# Fitting a minibinder to an EFG/EF2 domain-containing protein

We start with a helical minibinder of 67 residues, modelled against strands and loops of a translation elongation factor EFG/EF2 domain-containing protein. All structures and binding outcomes here are computed, not measured.

Target sequence: MTAVTATGEAFPPRPVRGVRARYVLQGGCGPFADAVVDFEPWEEGVHLEVAAGATVYGGAASQEGLARYHAALAEGVRAELAEQLPDAMVALALVVRRTGVHDVDTSEYAYRRAGQVAVREVLALLGAGGAGR

Starting design: SVIDFLKDVNRELARNSPDPAIAAMAGRVLKIIEKAGGDEEWKIRLFRRGFKDVPEAQERLDRYLAQ

Predicted structure:
């Protein structure tokens, strides 16, 4: 019975641009993911899009590898929104602007964690006025 | 302005399109344009995303932007 703990507004209520989706641990074989994304109001769900002119930095990745990292990022976003805003209607386009790659340390796991971080950043940016926890 | 143009086109499509999927999309896009904050650039992107398979709508926007 948590369907009404958040108000009936769709998430996000406005575009939030330039969100840093970063999960980087110090030390040896630590995971690495670092991306910049926009959260834009859209249809129900989380709809992944790669922006025109999006860039990749750090190392090389195939188009297939980038697609797997971006899919993992979107899954992390979905999972964190379900946890933080279980009663909200999530209705957004997740627009990838930059993708950081490390040849050894970047993984789908790292990008899934980065997606969770991105949600926390968006909720903080939307502020005390409306963000759920 | 571009936002006024986008609102006008979506109102027309929501009211007049014989294709119910297009009319429904226009209603959703209009609601987002009117309720969400933000600037012209992402509202243009929103329109193009909504009507990606509707060449007439894309052409109307292209003509307006080319002025």
């Amino acid at each position: 019975m948590t369907a009404v703990t958040a108000t009936g507004e769709a998430f996000p209520p406005r575009p939030v641009r330039g969100v840093r989706a970063r999960y980087v641990l110090q030390g040896g074989c630590g995971p690495f993911a670092d991306a910049v994304v926009d959260f834009e109001p859209w249809e129900e769900g989380v709809h992944l899009e790669v922006a025109a002119g999006a860039t990749v930095y750090g190392g090389a990745a195939s188009q297939e590898g980038l697609a797997r990292y971006h899919a993992a990022l979107a899954e992390g976003v979905r999972a964190e929104l379900a946890e933080q805003l279980p009663d909200a209607m999530v209705a957004l386009a997740l627009v990838v602007r930059r993708t950081g790659v490390h040849d050894v340390d970047t993984s789908e796991y790292a990008y899934r964690r980065a997606g969770q971080v991105a949600v926390r950043e968006v909720l903080a940016l939307l502020g005390a006025g409306g963000a759920g926890r | 302005s571009v936002i006024d143009f986008l609102k006008d086109v979506n109102r027309e499509l929501a009211r007049n399109s014989p294709d119910p999927a297009i009319a429904a999309m226009a209603g959703r896009v209009l609601k987002i344009i009117e309720k969400a904050g933000g600037d012209e650039e992402w509202k243009i992107r929103l329109f193009r995303r909504g009507f990606k398979d509707v060449p007439e709508a894309q052409e109307r926007l292209d003509r307006y932007l080319a002025q």

From binder helix 2, V29 and I32 rest against target W42, while R28 forms a salt bridge with target E43. In the following loop, A36 meets target P41 and D39 pairs with target R17. Helix 3 lays the binder's own W42 across target P15, E40 and P41, and L46 against target W42. Its R45 and R49 both pair with target E40, and R49 also reaches target E49, W42 and A93.

Each step edits the baseline, the best binder so far.

## Step 1

What do R45K and G50D do in helix 3? They underperform in silico. R45 paired with target E40 and G50 grazed target W42, but the variant cannot be placed reliably, so its contacts are unknown.

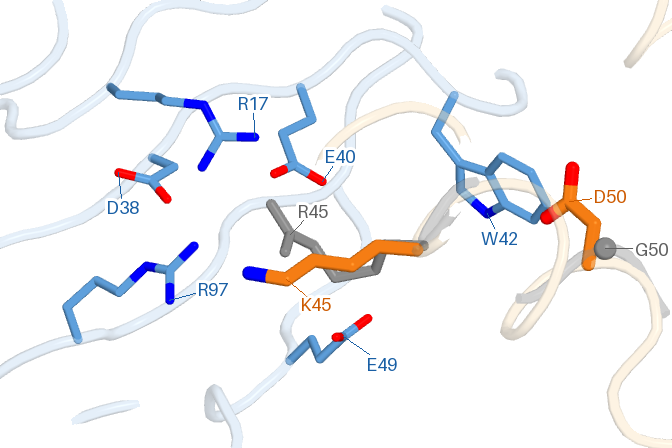
R45K and G50D overlaid on the earlier pose near target E40 and W42, with old side chains gray, new ones orange and target residues blue. The close-ups each come from a single predicted structure, whose polar contacts are dashed; the text goes by what most predictions agree on, which may be fewer bonds.

## Step 2

How does the binder fare with W42F? It far outperforms the baseline in silico and replaces it. Phenylalanine covers target P15, E40 and P41 just as tryptophan did, and binder R28 gains packing against target E43. The smaller ring may fit this proline-lined patch more comfortably.

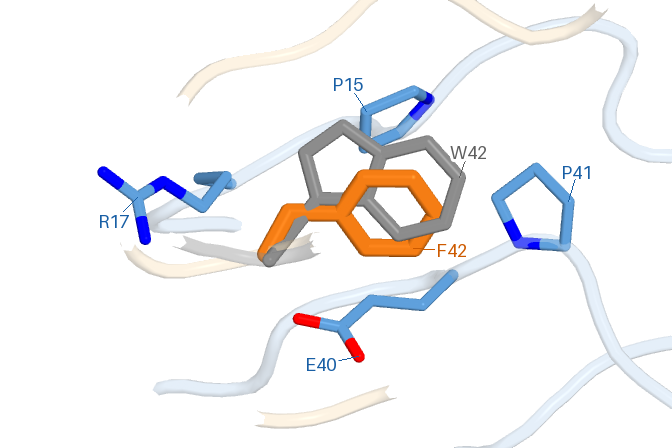
W42F beside target P15, E40 and P41.

## Step 3

And L46M, one turn further along helix 3? This edit is predicted to be very damaging. Both side chains lie against target W42, which binder V29 now touches too, so the contacts do not explain the drop.

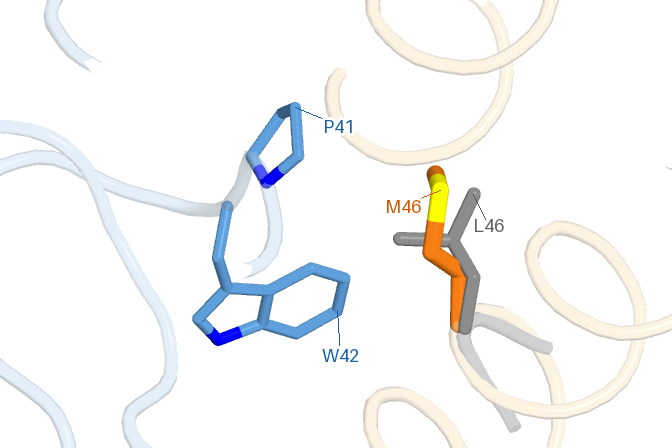
L46M beside target P41 and W42.

## Step 4

What follows from E41R and G50Y, also in helix 3? The variant is far inferior by the score. E41 formed salt bridges with target R17 and R97, and G50 skimmed target W42; now no dependable pose emerges. Charge repulsion or added bulk could be responsible.

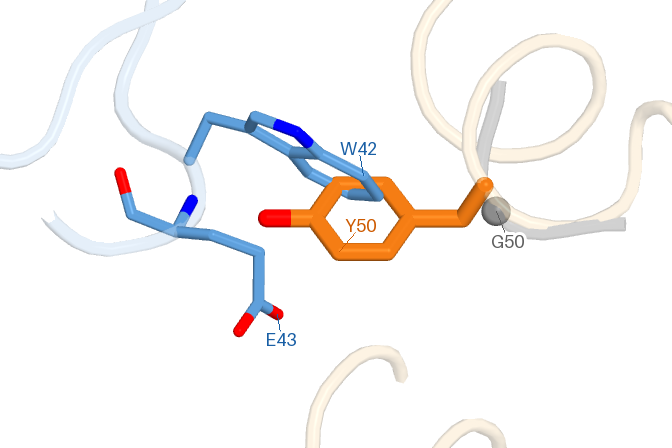
G50Y overlaid on the earlier pose near target W42 and E43.

## Step 5

What if D39E accompanies F42Y? The pair is expected to hurt. E39 drops the loop's salt bridge to target R17, and binder M25 leaves target W42 as V29 gains it. Y42 keeps the ring's contacts and adds a hydrogen bond to the backbone of target P41, apparently too little compensation.

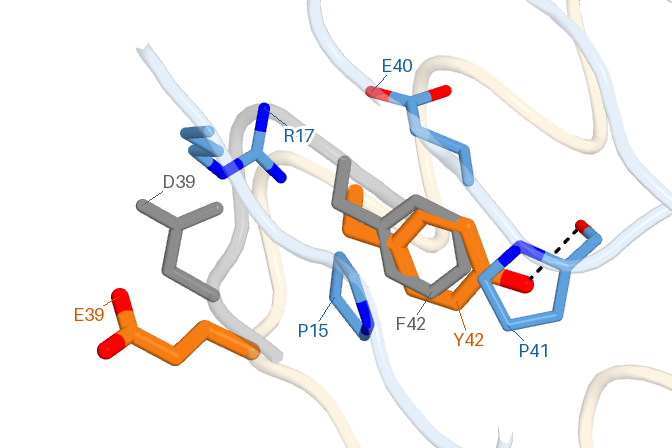
F42Y and D39E near target P15, R17 and P41.

## Step 6

How about I32A in helix 2 with G38V in the loop? Together they underperform in silico. Alanine loses isoleucine's contact with target W42, and valine loses glycine's faint one with target P15. Binder M25, R28 and A36 also shed packing, suggesting that this flank loosens.

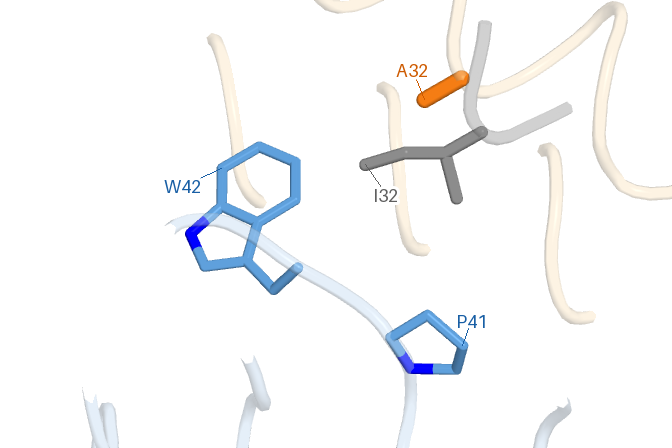
I32A near target P41 and W42.

## Step 7

Where do I32L and A36I take us? The result is superior by the score and becomes the baseline. L32 still meets target W42, now joined by binder V29, and I36 still meets target P41. These nonpolar side chains may fill the space better, though neither edit can be credited alone.

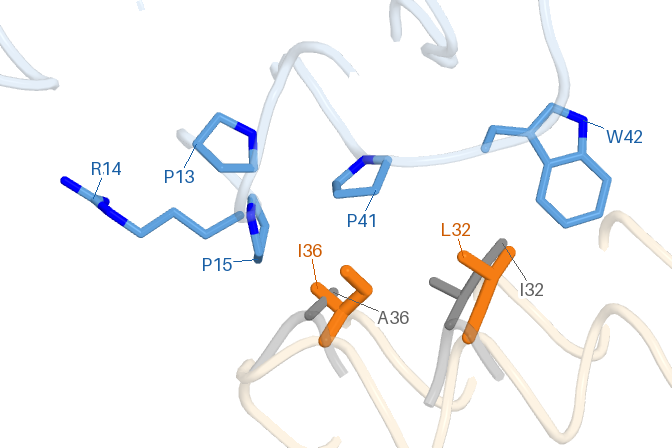
A36I and I32L beside target P41 and W42.

## Step 8

What happens with M25R in helix 2 and R45S in helix 3? They are predicted to be damaging. Serine hydrogen-bonds to target E40 but gives up arginine's salt bridges to target D38 and E40, which may outweigh escaping the positive target R17 and R97. R25 lacks methionine's light touch on target W42.

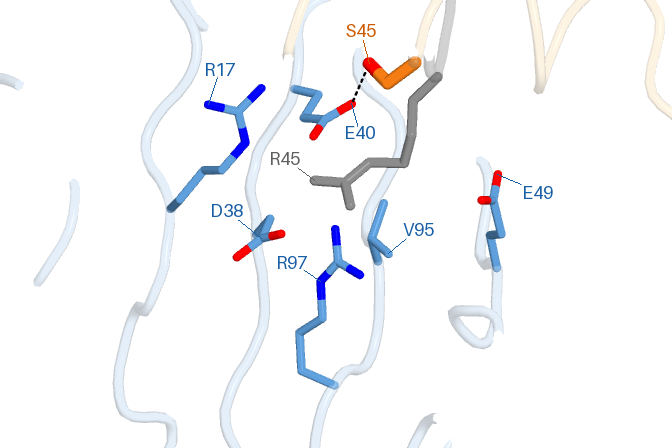
R45S among target R17, D38, E40 and R97.

## Step 9

How do L32Y, I36M and E41L compare? They underperform heavily in silico. Y32 stays on target W42 and adds hydrogen bonds to its backbone and to target E43, while M36 retains target P41. L41 touches target R17 but forfeits the salt bridges to it and target R97, one plausible cost.

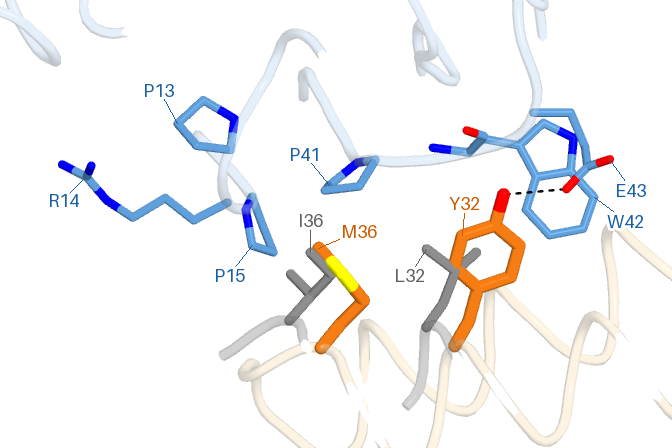
I36M and L32Y near target P41, W42 and E43.

## Step 10

What should we expect from G37I, E41Q and L46Q? They are expected to hurt greatly. Loop position 37 remains marginal to the interface. Q41 trades its salt bridges for a hydrogen bond to target R17, and Q46 puts a polar amide where leucine met target W42. Either exchange could be costly.

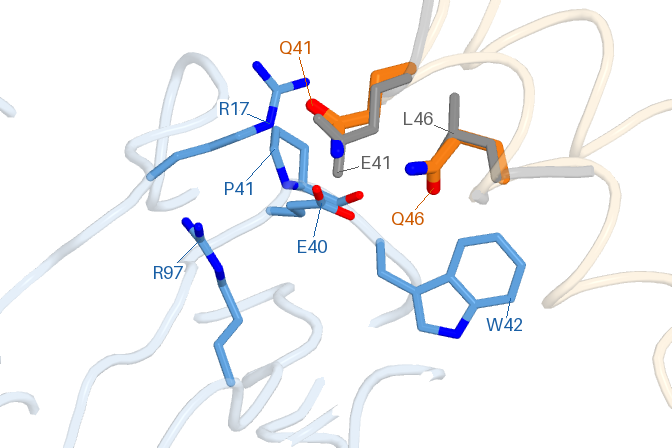
E41Q and L46Q near target R17, W42 and R97.

## Step 11

And D39V, E41R and F42A together? By the score, they are far inferior. The acids that paired with target R17 are gone, as is the ring over target P15, E40 and P41. With no trustworthy placement, the new contacts cannot be read.

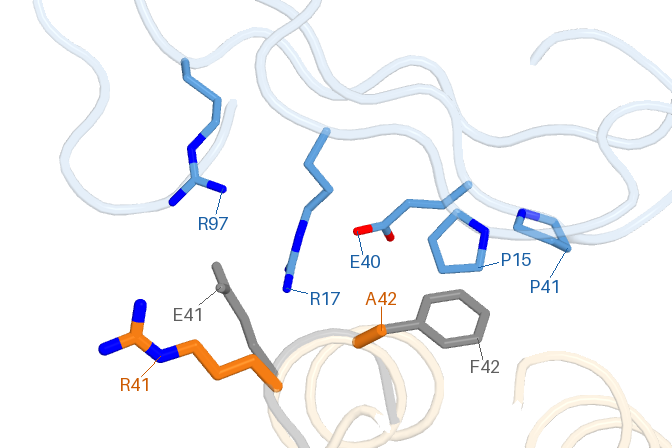
F42A and E41R overlaid on the earlier pose near target P15, R17 and P41.

## Step 12

What comes of M25R, I36A and F42W? This set is predicted to be highly damaging. R25 holds no target contact, and A36 loses target P41. The binder's tryptophan keeps phenylalanine's partners and hydrogen-bonds to the backbone of target P41, yet step 2 suggests it is the poorer fit.

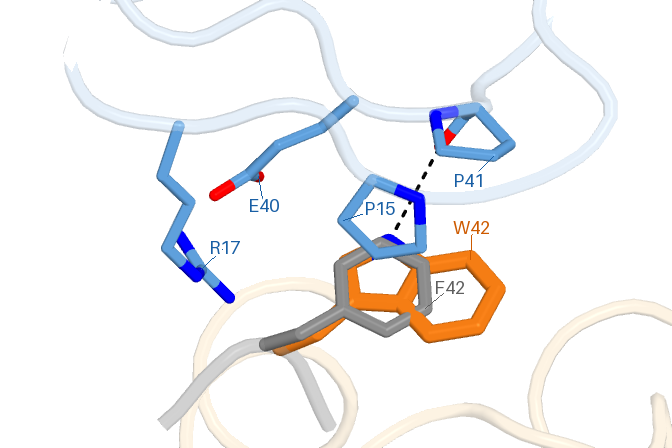
F42W beside target P15, E40 and P41.

## Step 13

What does F42L do alone? It underperforms in silico. Leucine keeps target P15 and P41 but no longer covers target E40. Binder R45 gains a salt bridge to target E49, while binder E41 loses one to target R97. Reduced coverage may explain the decline.

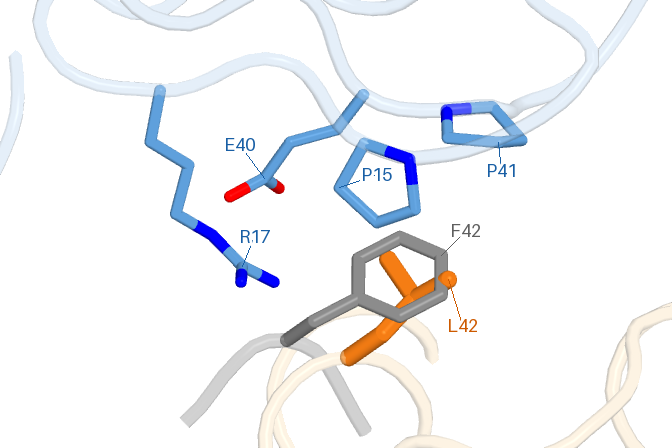
F42L beside target P15, E40 and P41.

## Step 14

How does E59A in helix 4 fare? It is predicted to be tolerated, scoring about the same, and the baseline stays. Neither side chain has a lasting target contact, which probably explains the indifference.

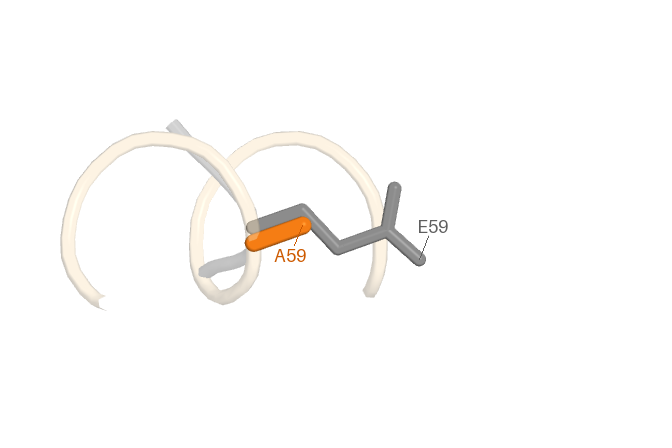
E59A, with no target residue near enough to draw.

## Step 15

What about M25L in helix 2? The edit is expected to hurt badly. Methionine only brushed target W42; leucine makes no stable contact, and binder V29 loses that ring too. Position 25 may support its neighbours' packing, though the contacts hardly explain so large an effect.

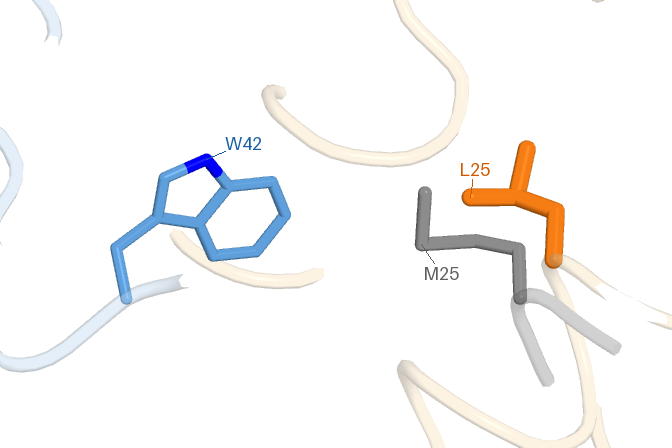
M25L near target W42.

## Step 16

Where do R28K, V29H and F42Y lead? The variant is inferior by the score. K28 keeps the salt bridge to target E43 without arginine's packing, and H29 stays on target W42. Y42 again hydrogen-bonds to the backbone of target P41, while binder I36 shifts from that proline to target R14 and P15. No single cause stands out.

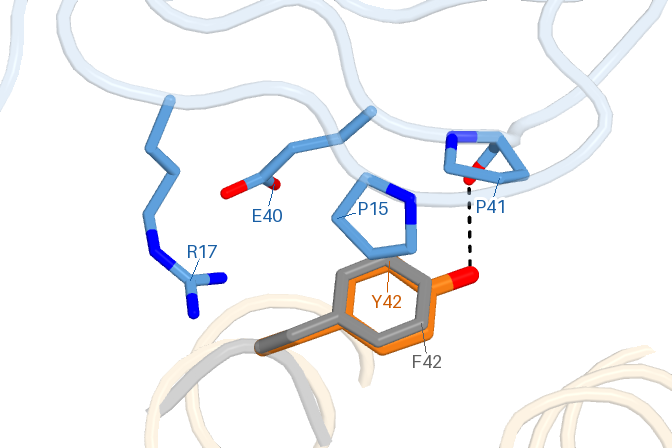
F42Y beside target P15, E40 and P41.

## Step 17

What if V29K comes with R49M? The design underperforms severely in silico. V29 offered target W42 a nonpolar surface, and R49 formed salt bridges with target E40 and E49 that methionine cannot make. Either loss might explain why no convincing pose appears.

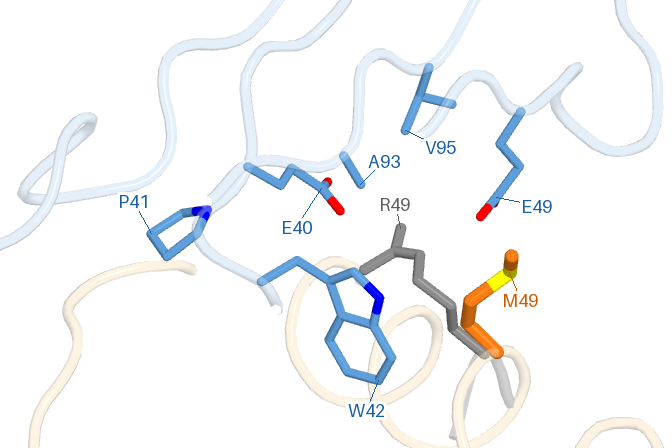
R49M overlaid on the earlier pose near target E40, W42 and E49.

## Step 18

How do V29I and L46W turn out? They are predicted to be strongly damaging. Both original residues pressed against target W42, and larger ones may crowd it, but the variant's position is too uncertain to tell.

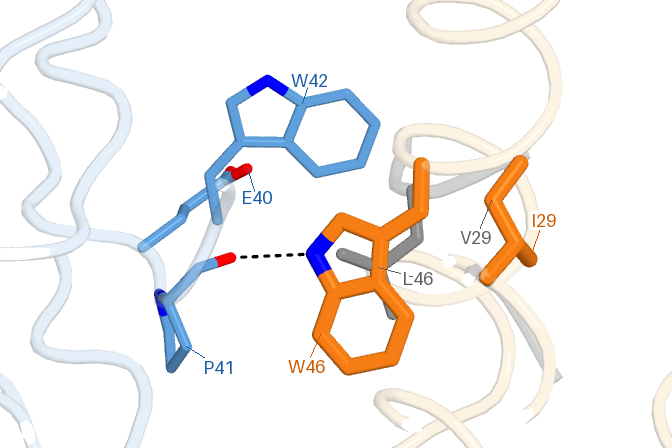
L46W and V29I overlaid on the earlier pose near target P41 and W42.

## Step 19

What do D39Y, F42L and L46M do together? They far outperform the baseline in silico and are carried forward. Y39 exchanges the salt bridge to target R17 for packing against target R14, P15, G132 and R133. L42 retains target P15, E40 and P41 and adds a hydrogen bond between its backbone and that of target R133. M46 reaches target P41 as well as target W42.

F42L and L46M each underperformed alone on earlier baselines, so context seems decisive. Tyrosine may recruit the target's C-terminal tail into an arrangement that suits them, but D39Y is never tested alone.

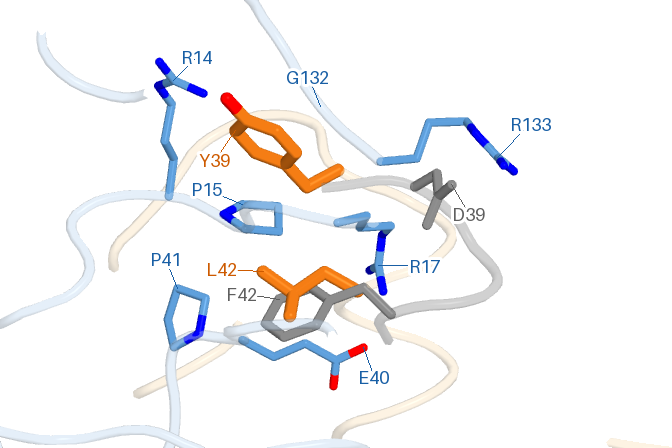
F42L and D39Y among target R14, P15, P41, G132 and R133.

## What this target wants

The best design overall comes from step 19. It carries I32L, A36I, D39Y, W42L and L46M relative to the start, is far superior by the score, and has a confidently predicted interface.

Final design: SVIDFLKDVNRELARNSPDPAIAAMAGRVLKLIEKIGGYEELKIRMFRRGFKDVPEAQERLDRYLAQ

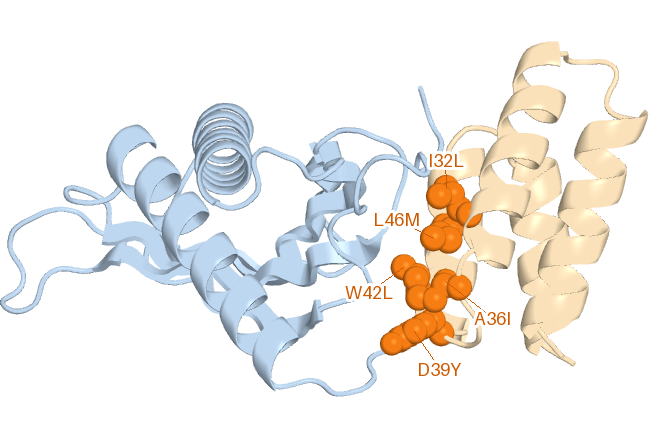
The final complex, with the target pale blue, the binder pale orange and side chains that differ from the start as orange spheres.

The predictions favor medium-sized nonpolar side chains at binder positions 32 and 46 around target W42, with isoleucine at 36 against the target's loops. Over target P15 and P41, binder position 42 does best with phenylalanine, or with leucine when Y39 and M46 accompany it and the target's tail is engaged.

Around this core, they favor complementary charges: binder R28 facing target E43, binder R45 and R49 facing target E40 and E49, and binder E41 among the target's arginines. They also favor keeping binder M25, despite its scant contact.

The designs to avoid, by these predictions, remove those charges, put tryptophan or alanine at binder position 42, or set polar or very bulky side chains against target W42, although most such evidence comes from combined edits. An extra hydrogen bond is no assurance of better predicted binding.